Student: What is the target?

Tutor: It is an actinomycete protein containing the ligand-binding domain of an MmyB-like transcription regulator.

Student: And the site?

Tutor: A stretch of strands, with neighbouring loops and helices, faced by a two-helix minibinder of 63 residues. All structures and binding changes here are computed predictions, with nothing measured in a laboratory.

Student: The target reads: MLRLLDRMADLPVLVLSAKGDVLAWNPLAAALQGDMSAWPRHRRNLIWQRFLGSSRCQVALDAGEDAARASVGTLRAAQARDPRDPDLVRLIDELRRGSTRFDELWKRRRSAAWRAAAKSVNHPALGTITLDCDVLLLPDGDQTVLMYSAEPGSSEAAALDLLRVTGLQRF

The starting binder, our initial reference, reads: MSRRRRREFRRNLRRQIRHMRSRYRRAQELLERDPDDEALRRLAEAYERVLEVFEELYREYSQ

A model of the two together, with the target as the first chain:
Amino acid sequence: MLRLLDRMADLPVLVLSAKGDVLAWNPLAAALQGDMSAWPRHRRNLIWQRFLGSSRCQVALDAGEDAARASVGTLRAAQARDPRDPDLVRLIDELRRGSTRFDELWKRRRSAAWRAAAKSVNHPALGTITLDCDVLLLPDGDQTVLMYSAEPGSSEAAALDLLRVTGLQRF
Amino acid sequence: MSRRRRREFRRNLRRQIRHMRSRYRRAQELLERDPDDEALRRLAEAYERVLEVFEELYREYSQ
């Protein structure tokens, strides 16, 4: 899995656990979403960041209802697979206590399957960038690969190339 | 491991391969108009590497 990231270094790529923990990322993903190694380990989770994280544009945010429902579906599936995982229990408890939106979706069992979709990312230097986010759910593993991309010739593709050429911008 | 999950993964991966091939061809078309565009060249190379990885994954999960 980690060698996959090295071979796909020219697009932003993330690897997630079954419950959304960020297990690995390439430099371009860090340039896009912020330095995830700087997050405390228990906050290095995309679902946690979606509902409880700072909106200071260092985090990939998808405010759409589909992404919120996909987060609930992800955690419900993880719960069904390992209901006693103490990290999962803690994560769900934190989300429910800290986010009214998450708690309402959770209680009403509002979930959706994860689908490839455009994602808006607020970047401090580039502004709001809308990228395609492709999702691979590995069948034998509990891992998910997220890959961001853009149509050739689009302004989004130019923004990604600028990000690559200028290196890791934390601003 | 479920045969249904493996079949769904392969189906999803084929869709992704077709999508990336389309983007690769589009990048190559644009490069024919502007062969000195380094950003397009880098993007075409990125899609080519992604295709290599996805095709290898597809073969791995087709057994």

What about valine in place of Arg5, aspartate in place of Leu30 and isoleucine in place of Glu56?

Tutor: These binder residues respectively sit near target Arg81, rest on Pro152 and form a salt bridge with Arg7. The variant is predicted to bind worse. Val5 finds target Pro139 and Ile56 finds Leu4, but Asp30 only grazes Pro152. Losing the bridge, and another from binder Arg49 to target Asp10, may outweigh those gains.

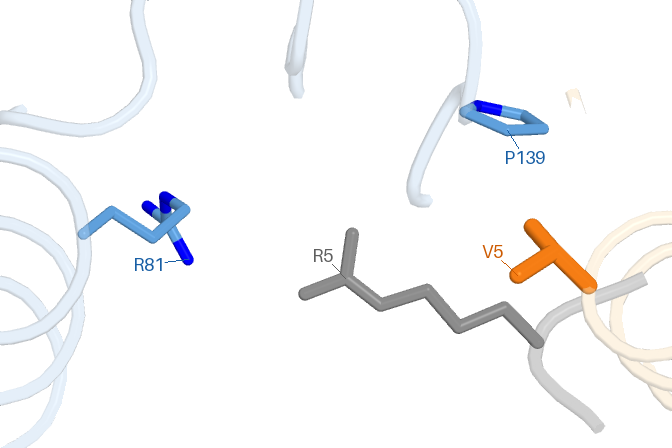
Valine in place of Arg5 by target Arg81 and Pro139, with the old side chain gray, the new orange and target residues blue. Dashes in these pictures mark polar contacts in a single prediction; only those that persist from model to model count as bonds in the text.

Student: Tyrosine in place of Met20, glutamine in place of Arg23 and arginine in place of Ala39?

Tutor: Met20 touches target Met147, Arg23 bridges Asp132 and Glu151, and Ala39 meets Asp161. The prediction is about level, so the reference stays. Tyr20 hydrogen-bonds to target Asp134 and Gln23 to Glu151, perhaps offsetting the lost salt bridges. Arg39 simply rests against Asp161.

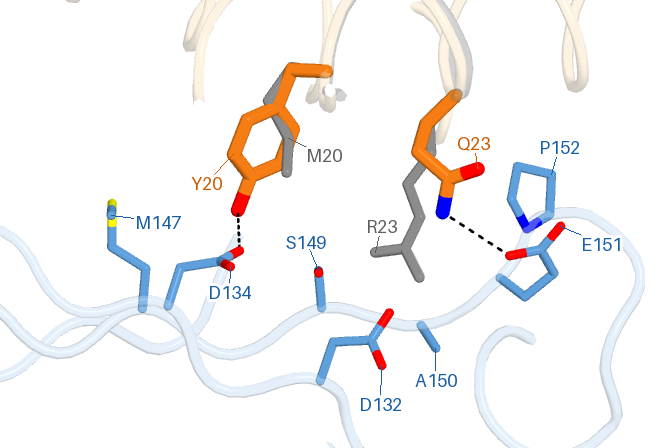
Glutamine in place of Arg23 and tyrosine in place of Met20, with target Asp132, Asp134, Met147 and Glu151.

Student: Asparagine in place of both Gln16 and Arg26, with tryptophan in place of Tyr47?

Tutor: Gln16 touches target Asp134 and Arg26 touches Pro152, while Tyr47 contacts Leu11 and Pro152 and hydrogen-bonds to the Ala150 backbone. This is a poorer predicted binder. Both asparagines gain hydrogen bonds, but Trp47, lacking the hydroxyl, loses its bond and its Pro152 contact, a plausible cost.

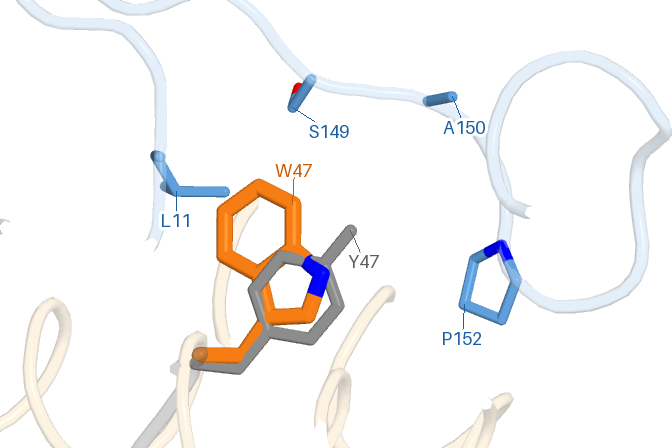
Tryptophan in place of Tyr47, with target Leu11, Ser149, Ala150 and Pro152.

Student: Tyrosine in place of Glu56 and methionine in place of Tyr61?

Tutor: Glu56 pairs with target Arg7, and Tyr61 lies on Pro139. The pair comes out behind in the prediction. Tyr56 finds no lasting partner. Met61 keeps Pro139, though a flexible chain may suit proline less than a ring does.

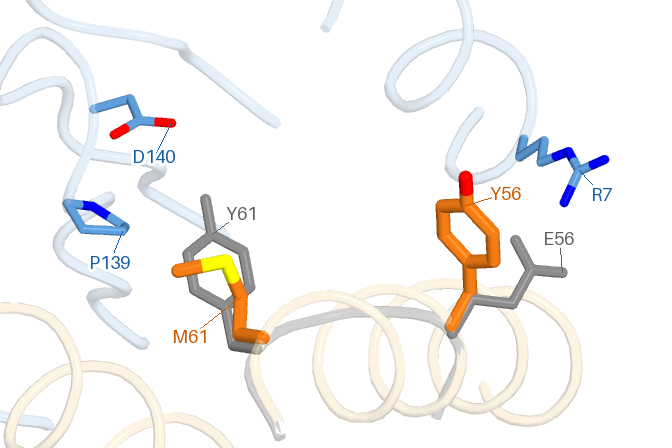
Methionine in place of Tyr61 and tyrosine in place of Glu56, with target Arg7, Pro139 and Asp140.

Student: Tyrosine in place of Glu56 again, now with lysine in place of Ala39?

Tutor: The old partners are target Arg7 and Asp161, respectively. These replacements are predicted to be tolerated, without displacing the reference. Lys39 touches Asp161, and Tyr56 again has no partner. That hints that Met61 was the earlier liability, unless lysine compensates here.

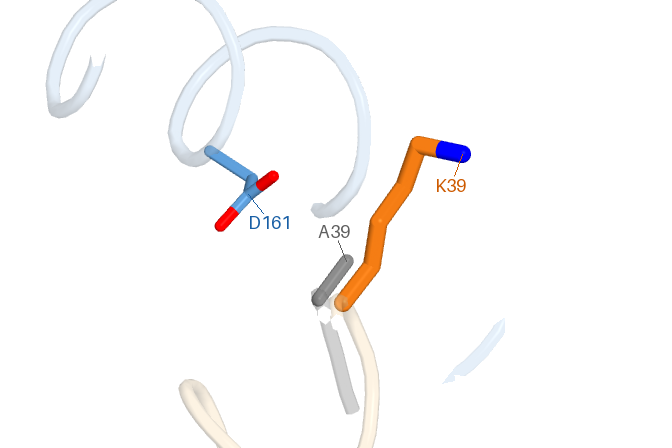
Lysine in place of Ala39, beside target Asp161.

Student: Tyrosine in place of Arg23 and arginine in place of Glu45?

Tutor: Besides its two salt bridges, Arg23 bonds to target Ser149 and touches Ala150 and Pro152. Glu45 has no steady partner. The result is a better predicted binder and becomes the reference. Tyr23 hydrogen-bonds to target Asp132 and lies along Ala150, Glu151 and Pro152, while binder His19 gains a bond to Asp134. The ring probably suits that loop, though Arg45, still without contacts, could help through charge.

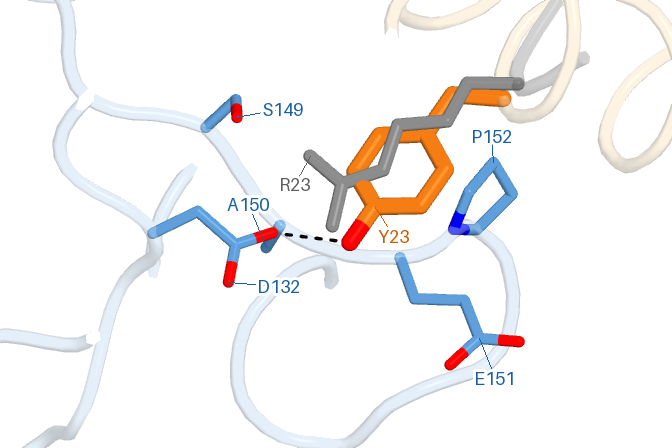
Tyrosine in place of Arg23, with target Asp132 and Ser149 through Pro152.

Student: Tyrosine in place of Gln16, glutamate in place of Ala27 and glycine in place of Ala39?

Tutor: Gln16 now touches target Asp134 and Leu136 and bonds to the Val135 backbone. The alanines meet Pro152 and Asp161. The variant is predicted to bind far worse, in a different pose. Tyr16 moves to target Pro139 and Asp140, Glu27 loses contact, and Gly39 merely brushes Ala116. Bulk at 16, charge at 27 or a loosened helix could each be responsible.

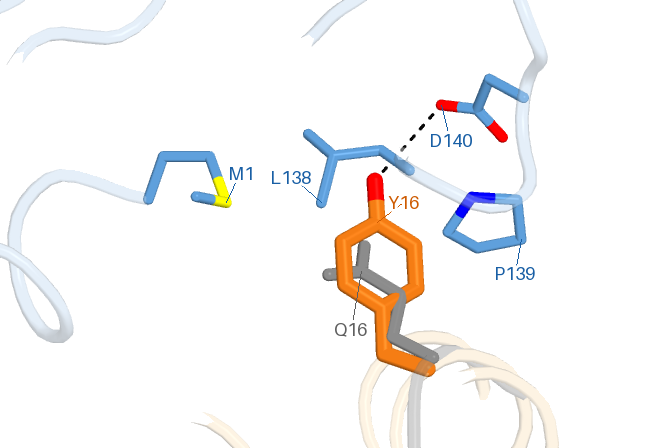
Tyrosine in place of Gln16, with the old binder laid onto the new pose, near target Met1, Leu138, Pro139 and Asp140.

Student: Histidine in place of Tyr23 and glycine in place of Leu30?

Tutor: Both touch target Pro152, and Tyr23 also bonds to Asp132. The combination is predicted to be severely damaging. His23 keeps Glu151 and Pro152 but loses that bond, and Gly30 touches nothing steadily. The grip on this loop probably weakens, and glycine may destabilise the helix.

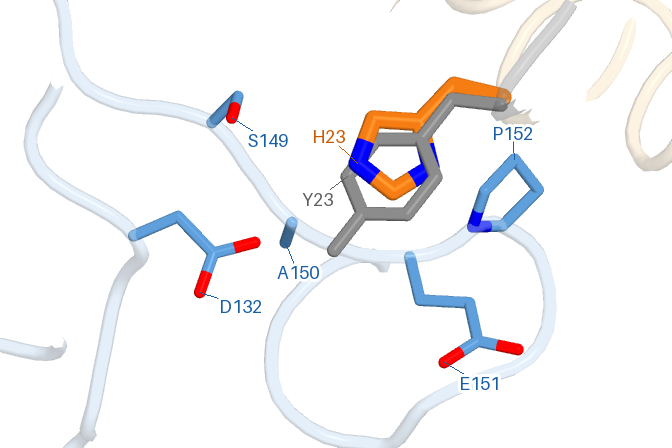
Histidine in place of Tyr23, with target Asp132 and Ser149 through Pro152.

Student: Asparagine in place of Phe9 and glutamine in place of Arg26?

Tutor: Phe9 covers target Leu136, Leu137, Leu138 and Pro139, and Arg26 leans on Pro152. This comes out far behind in the prediction, with no reliable placement from which to read contacts. A polar amide plausibly suits that hydrophobic patch badly.

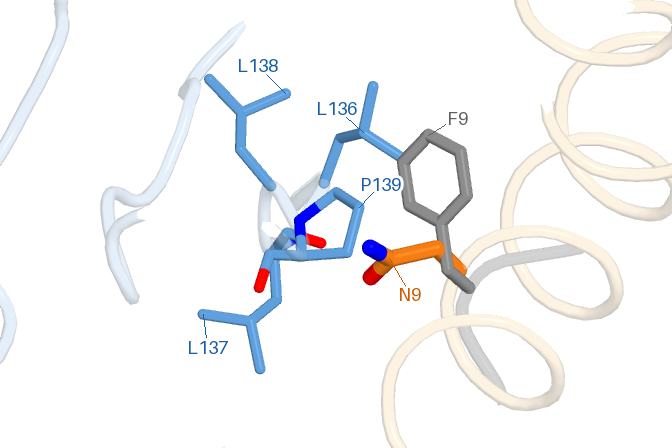
Asparagine in place of Phe9, laid onto the earlier pose, by target Leu136 through Pro139.

Student: Isoleucine in place of Met1, asparagine in place of Ala39 and leucine in place of Tyr61?

Tutor: Met1 touches target Pro139 and Ala39 touches Asp161. Tyr61 lies on Pro139 and now hydrogen-bonds to Asp140. The design is inferior by the score. Ile1 and Asn39 keep their partners, Ile1 adding Asp140, whereas Leu61 disengages, making the missing tyrosine the likeliest cause.

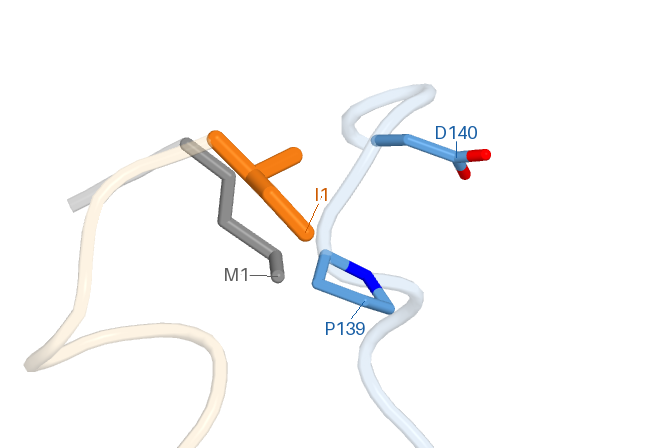
Isoleucine in place of Met1, with target Pro139 and Asp140.

Student: Tyrosine in place of Met1 and glycine in place of Phe9?

Tutor: Both touch target Pro139, with Phe9 also covering the three leucines. This step gives a poorer predicted binder. Tyr1 turns to target Arg81, and Gly9 scarcely reaches Leu137. Binder Arg5 and Leu57 move onto the patch but apparently cannot make up for the ring.

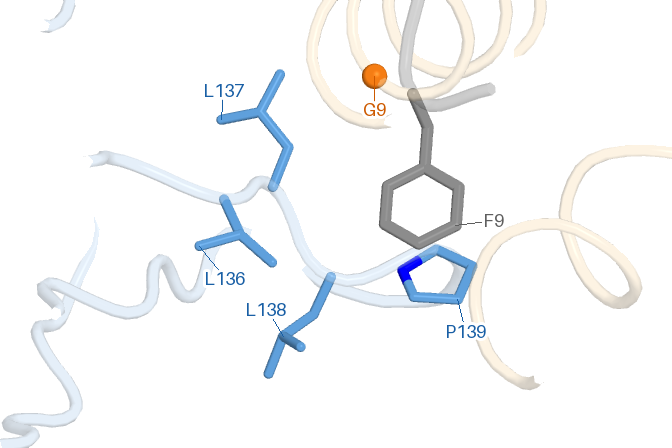
Glycine in place of Phe9, with target Leu136 through Pro139.

Student: Proline in place of Met1, glutamine in place of Asn12 and leucine in place of Gln16?

Tutor: Met1 rests on target Pro139. Asn12 and Gln16 both bond to the Val135 backbone, and Gln16 also touches Asp134 and Leu136. The set is predicted to be advantageous and becomes the reference. Pro1 keeps Pro139, Gln12 lies against Leu136 and Leu137 and bonds to the latter's backbone, and Leu16 covers Asp134 and Leu136. Better hydrophobic cover of the strand may explain it, though no replacement is isolated.

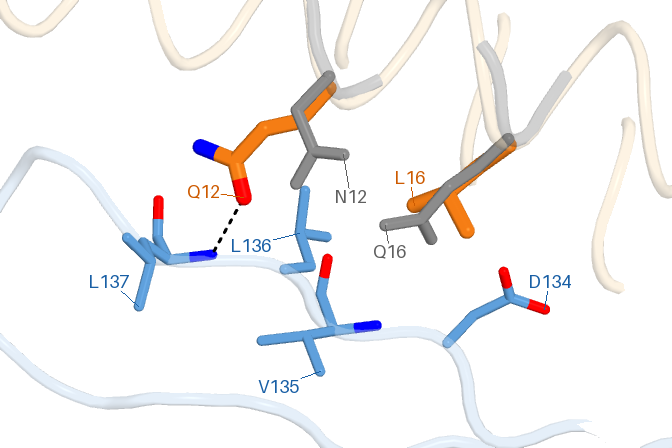
Leucine in place of Gln16 and glutamine in place of Asn12, along target Asp134 through Leu137.

Student: Glutamate in place of Arg5 and valine in place of Phe9?

Tutor: Arg5, still near target Arg81, now bridges Asp142 and bonds to the Pro139 backbone. Phe9 covers its usual patch. Predicted binding hardly changes, and the reference stands. Both new residues touch only Pro139. Valine's hydrophobicity may suffice, or removing the repulsion from Arg81 may offset the losses.

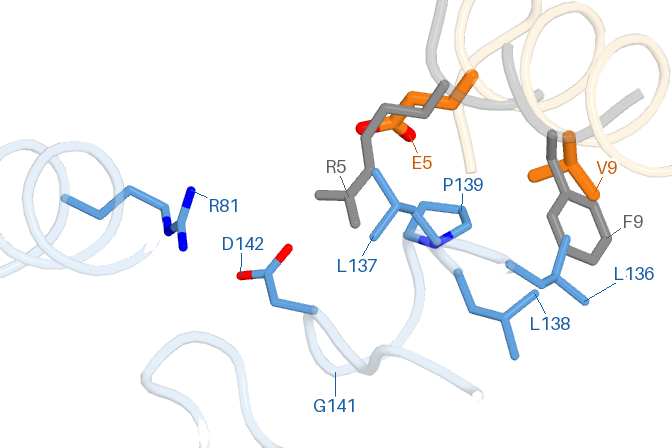
Valine in place of Phe9 and glutamate in place of Arg5, with target Arg81, Leu136 through Pro139, and Asp142.

Student: Tyrosine in place of Arg5 and leucine in place of Ala27?

Tutor: Arg5 holds target Pro139 and Asp142, and Ala27 sits on Pro152. The variant is predicted to bind worse. Tyr5 touches Pro139 and Gly141. Leu27 keeps Pro152, but binder Leu43 loses it. Since the previous step tolerated losing Arg5, crowding at 27 is a reasonable suspect.

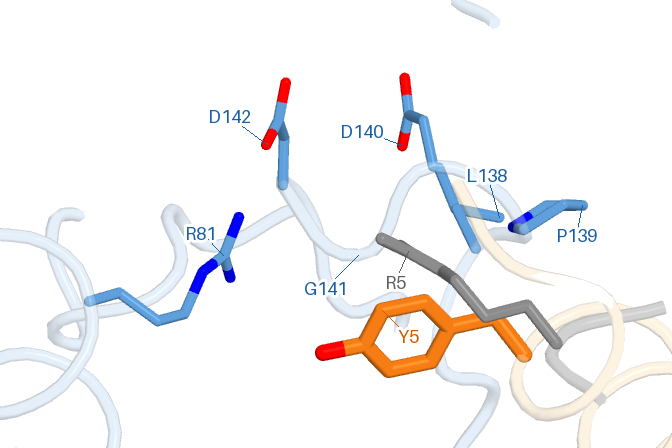
Tyrosine in place of Arg5, with target Arg81 and Leu138 through Asp142.

Student: Isoleucine in place of Leu16 and tyrosine in place of Phe54?

Tutor: Leu16 touches target Asp134 and Leu136, and Phe54 touches Met8 and Met147. The two designs are about equal by the score, so we keep the reference. All those contacts persist, and Tyr54 adds Leu136. Similar side chains seem to do similar work.

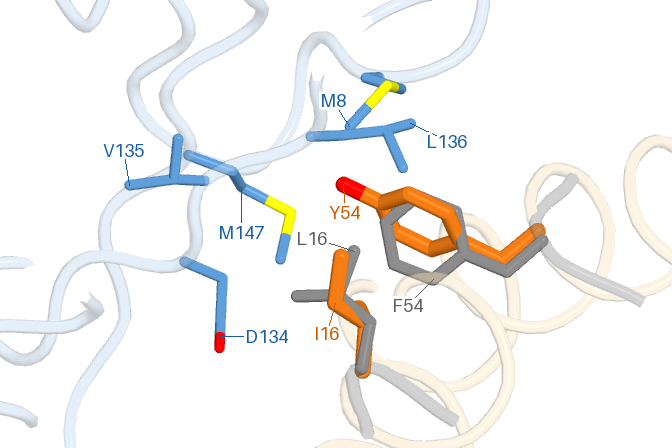
Isoleucine in place of Leu16 and tyrosine in place of Phe54, with target Met8, Asp134, Leu136 and Met147.

Student: Isoleucine in place of Phe9 and lysine in place of His19?

Tutor: Phe9 spans target Leu136 through Pro139, and His19 hydrogen-bonds to Asp132 and Asp134. Both are predicted to be tolerated together, leaving the reference unchanged. Ile9 retains Leu136 and Pro139, and Lys19 forms salt bridges with both aspartates. Each appears to preserve the chemistry its site needs.

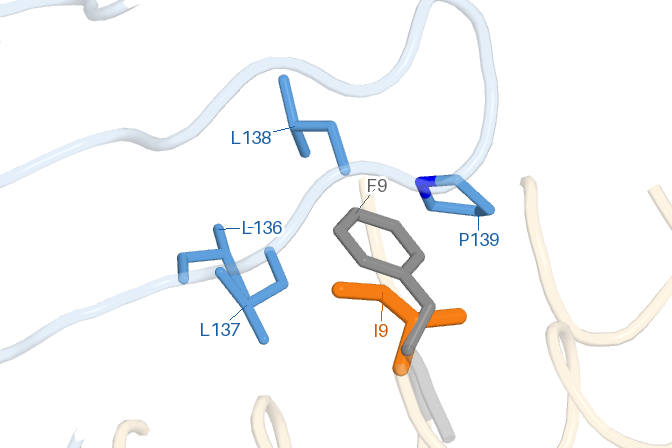
Isoleucine in place of Phe9, with target Leu136 through Pro139.

Student: Aspartate in place of Phe9, phenylalanine in place of Leu13 and proline in place of Ala39?

Tutor: Phe9 and Leu13 share target Leu136, and Ala39 meets Asp161. This is a much poorer predicted binder, with no dependable pose. Charge on the hydrophobic patch, extra bulk beside it and proline in a helix are all plausible causes.

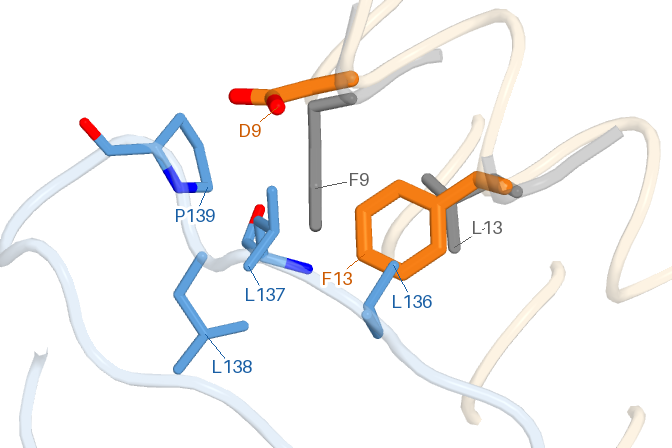
Aspartate in place of Phe9 and phenylalanine in place of Leu13, laid onto the earlier pose, by target Leu136 through Pro139.

Student: Aspartate in place of Arg42, tyrosine in place of Val53 and arginine in place of Glu56?

Tutor: Arg42 bridges target Asp161 near Arg164, while Val53 touches Arg7 and Glu56 pairs with it. The trio is predicted to be damaging. Tyr53 adds target Leu4, but Asp42 only skims Arg164, and Arg56 faces the like-charged Arg7. Trading two salt bridges for repulsion probably costs more than the ring gains.

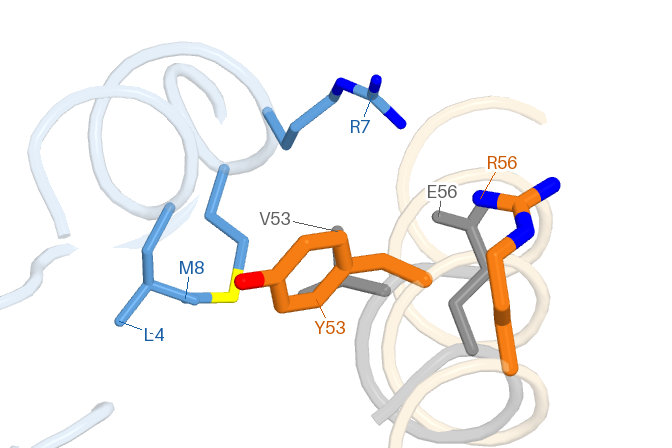
Tyrosine in place of Val53 and arginine in place of Glu56, with target Leu4, Arg7 and Met8.

Student: Isoleucine in place of Leu51 and glutamate in place of Arg59?

Tutor: Neither old residue steadily contacts the target. The prediction shows no real change, and the reference stays. The new residues make no contact either, which likely explains it.

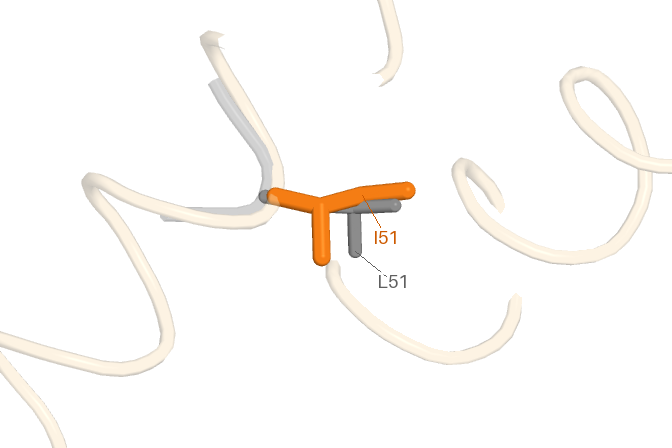
Isoleucine in place of Leu51, with no target residue near enough to draw.

Student: Which design is best overall?

Tutor: The one carrying Pro1, Gln12, Leu16, Tyr23 and Arg45. It is predicted to bind far better than the start, with a confidently modelled interface: PSRRRRREFRRQLRRLIRHMRSYYRRAQELLERDPDDEALRRLARAYERVLEVFEELYREYSQ

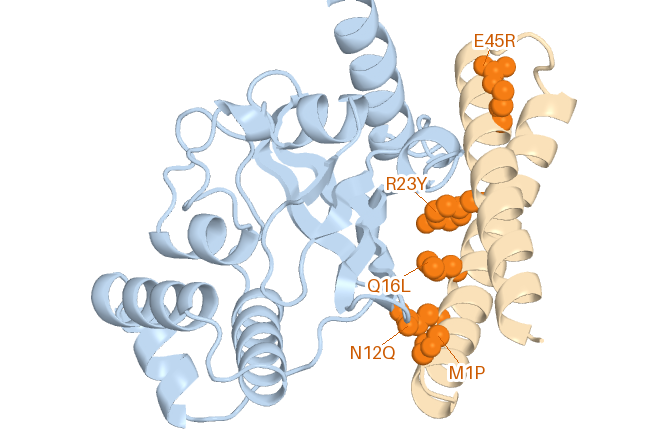
The final complex, target pale blue and binder pale orange, with side chains that differ from the start as orange spheres.

Student: So what does this target want from a binder?

Tutor: The predictions favor hydrophobic cover over target Leu136 through Pro139: phenylalanine, isoleucine or valine at binder position 9, and leucine or isoleucine at 16, alongside Gln12, which bonds to the strand's backbone. Target Asp132 and Asp134 suit histidine or lysine at 19. Around target Pro152, the favored arrangement is tyrosine at 23 and 47, a small residue at 27 and leucine at 30. An aromatic ring at 54 covers target Met8 and Met147, and tyrosine at 61 meets Pro139 and Asp140.

They disfavor polar residues or glycine at 9, glycine or proline at helical contact positions, and reversing the charges facing target Arg7 and Asp161. Since every step combines replacements, these preferences remain inferences.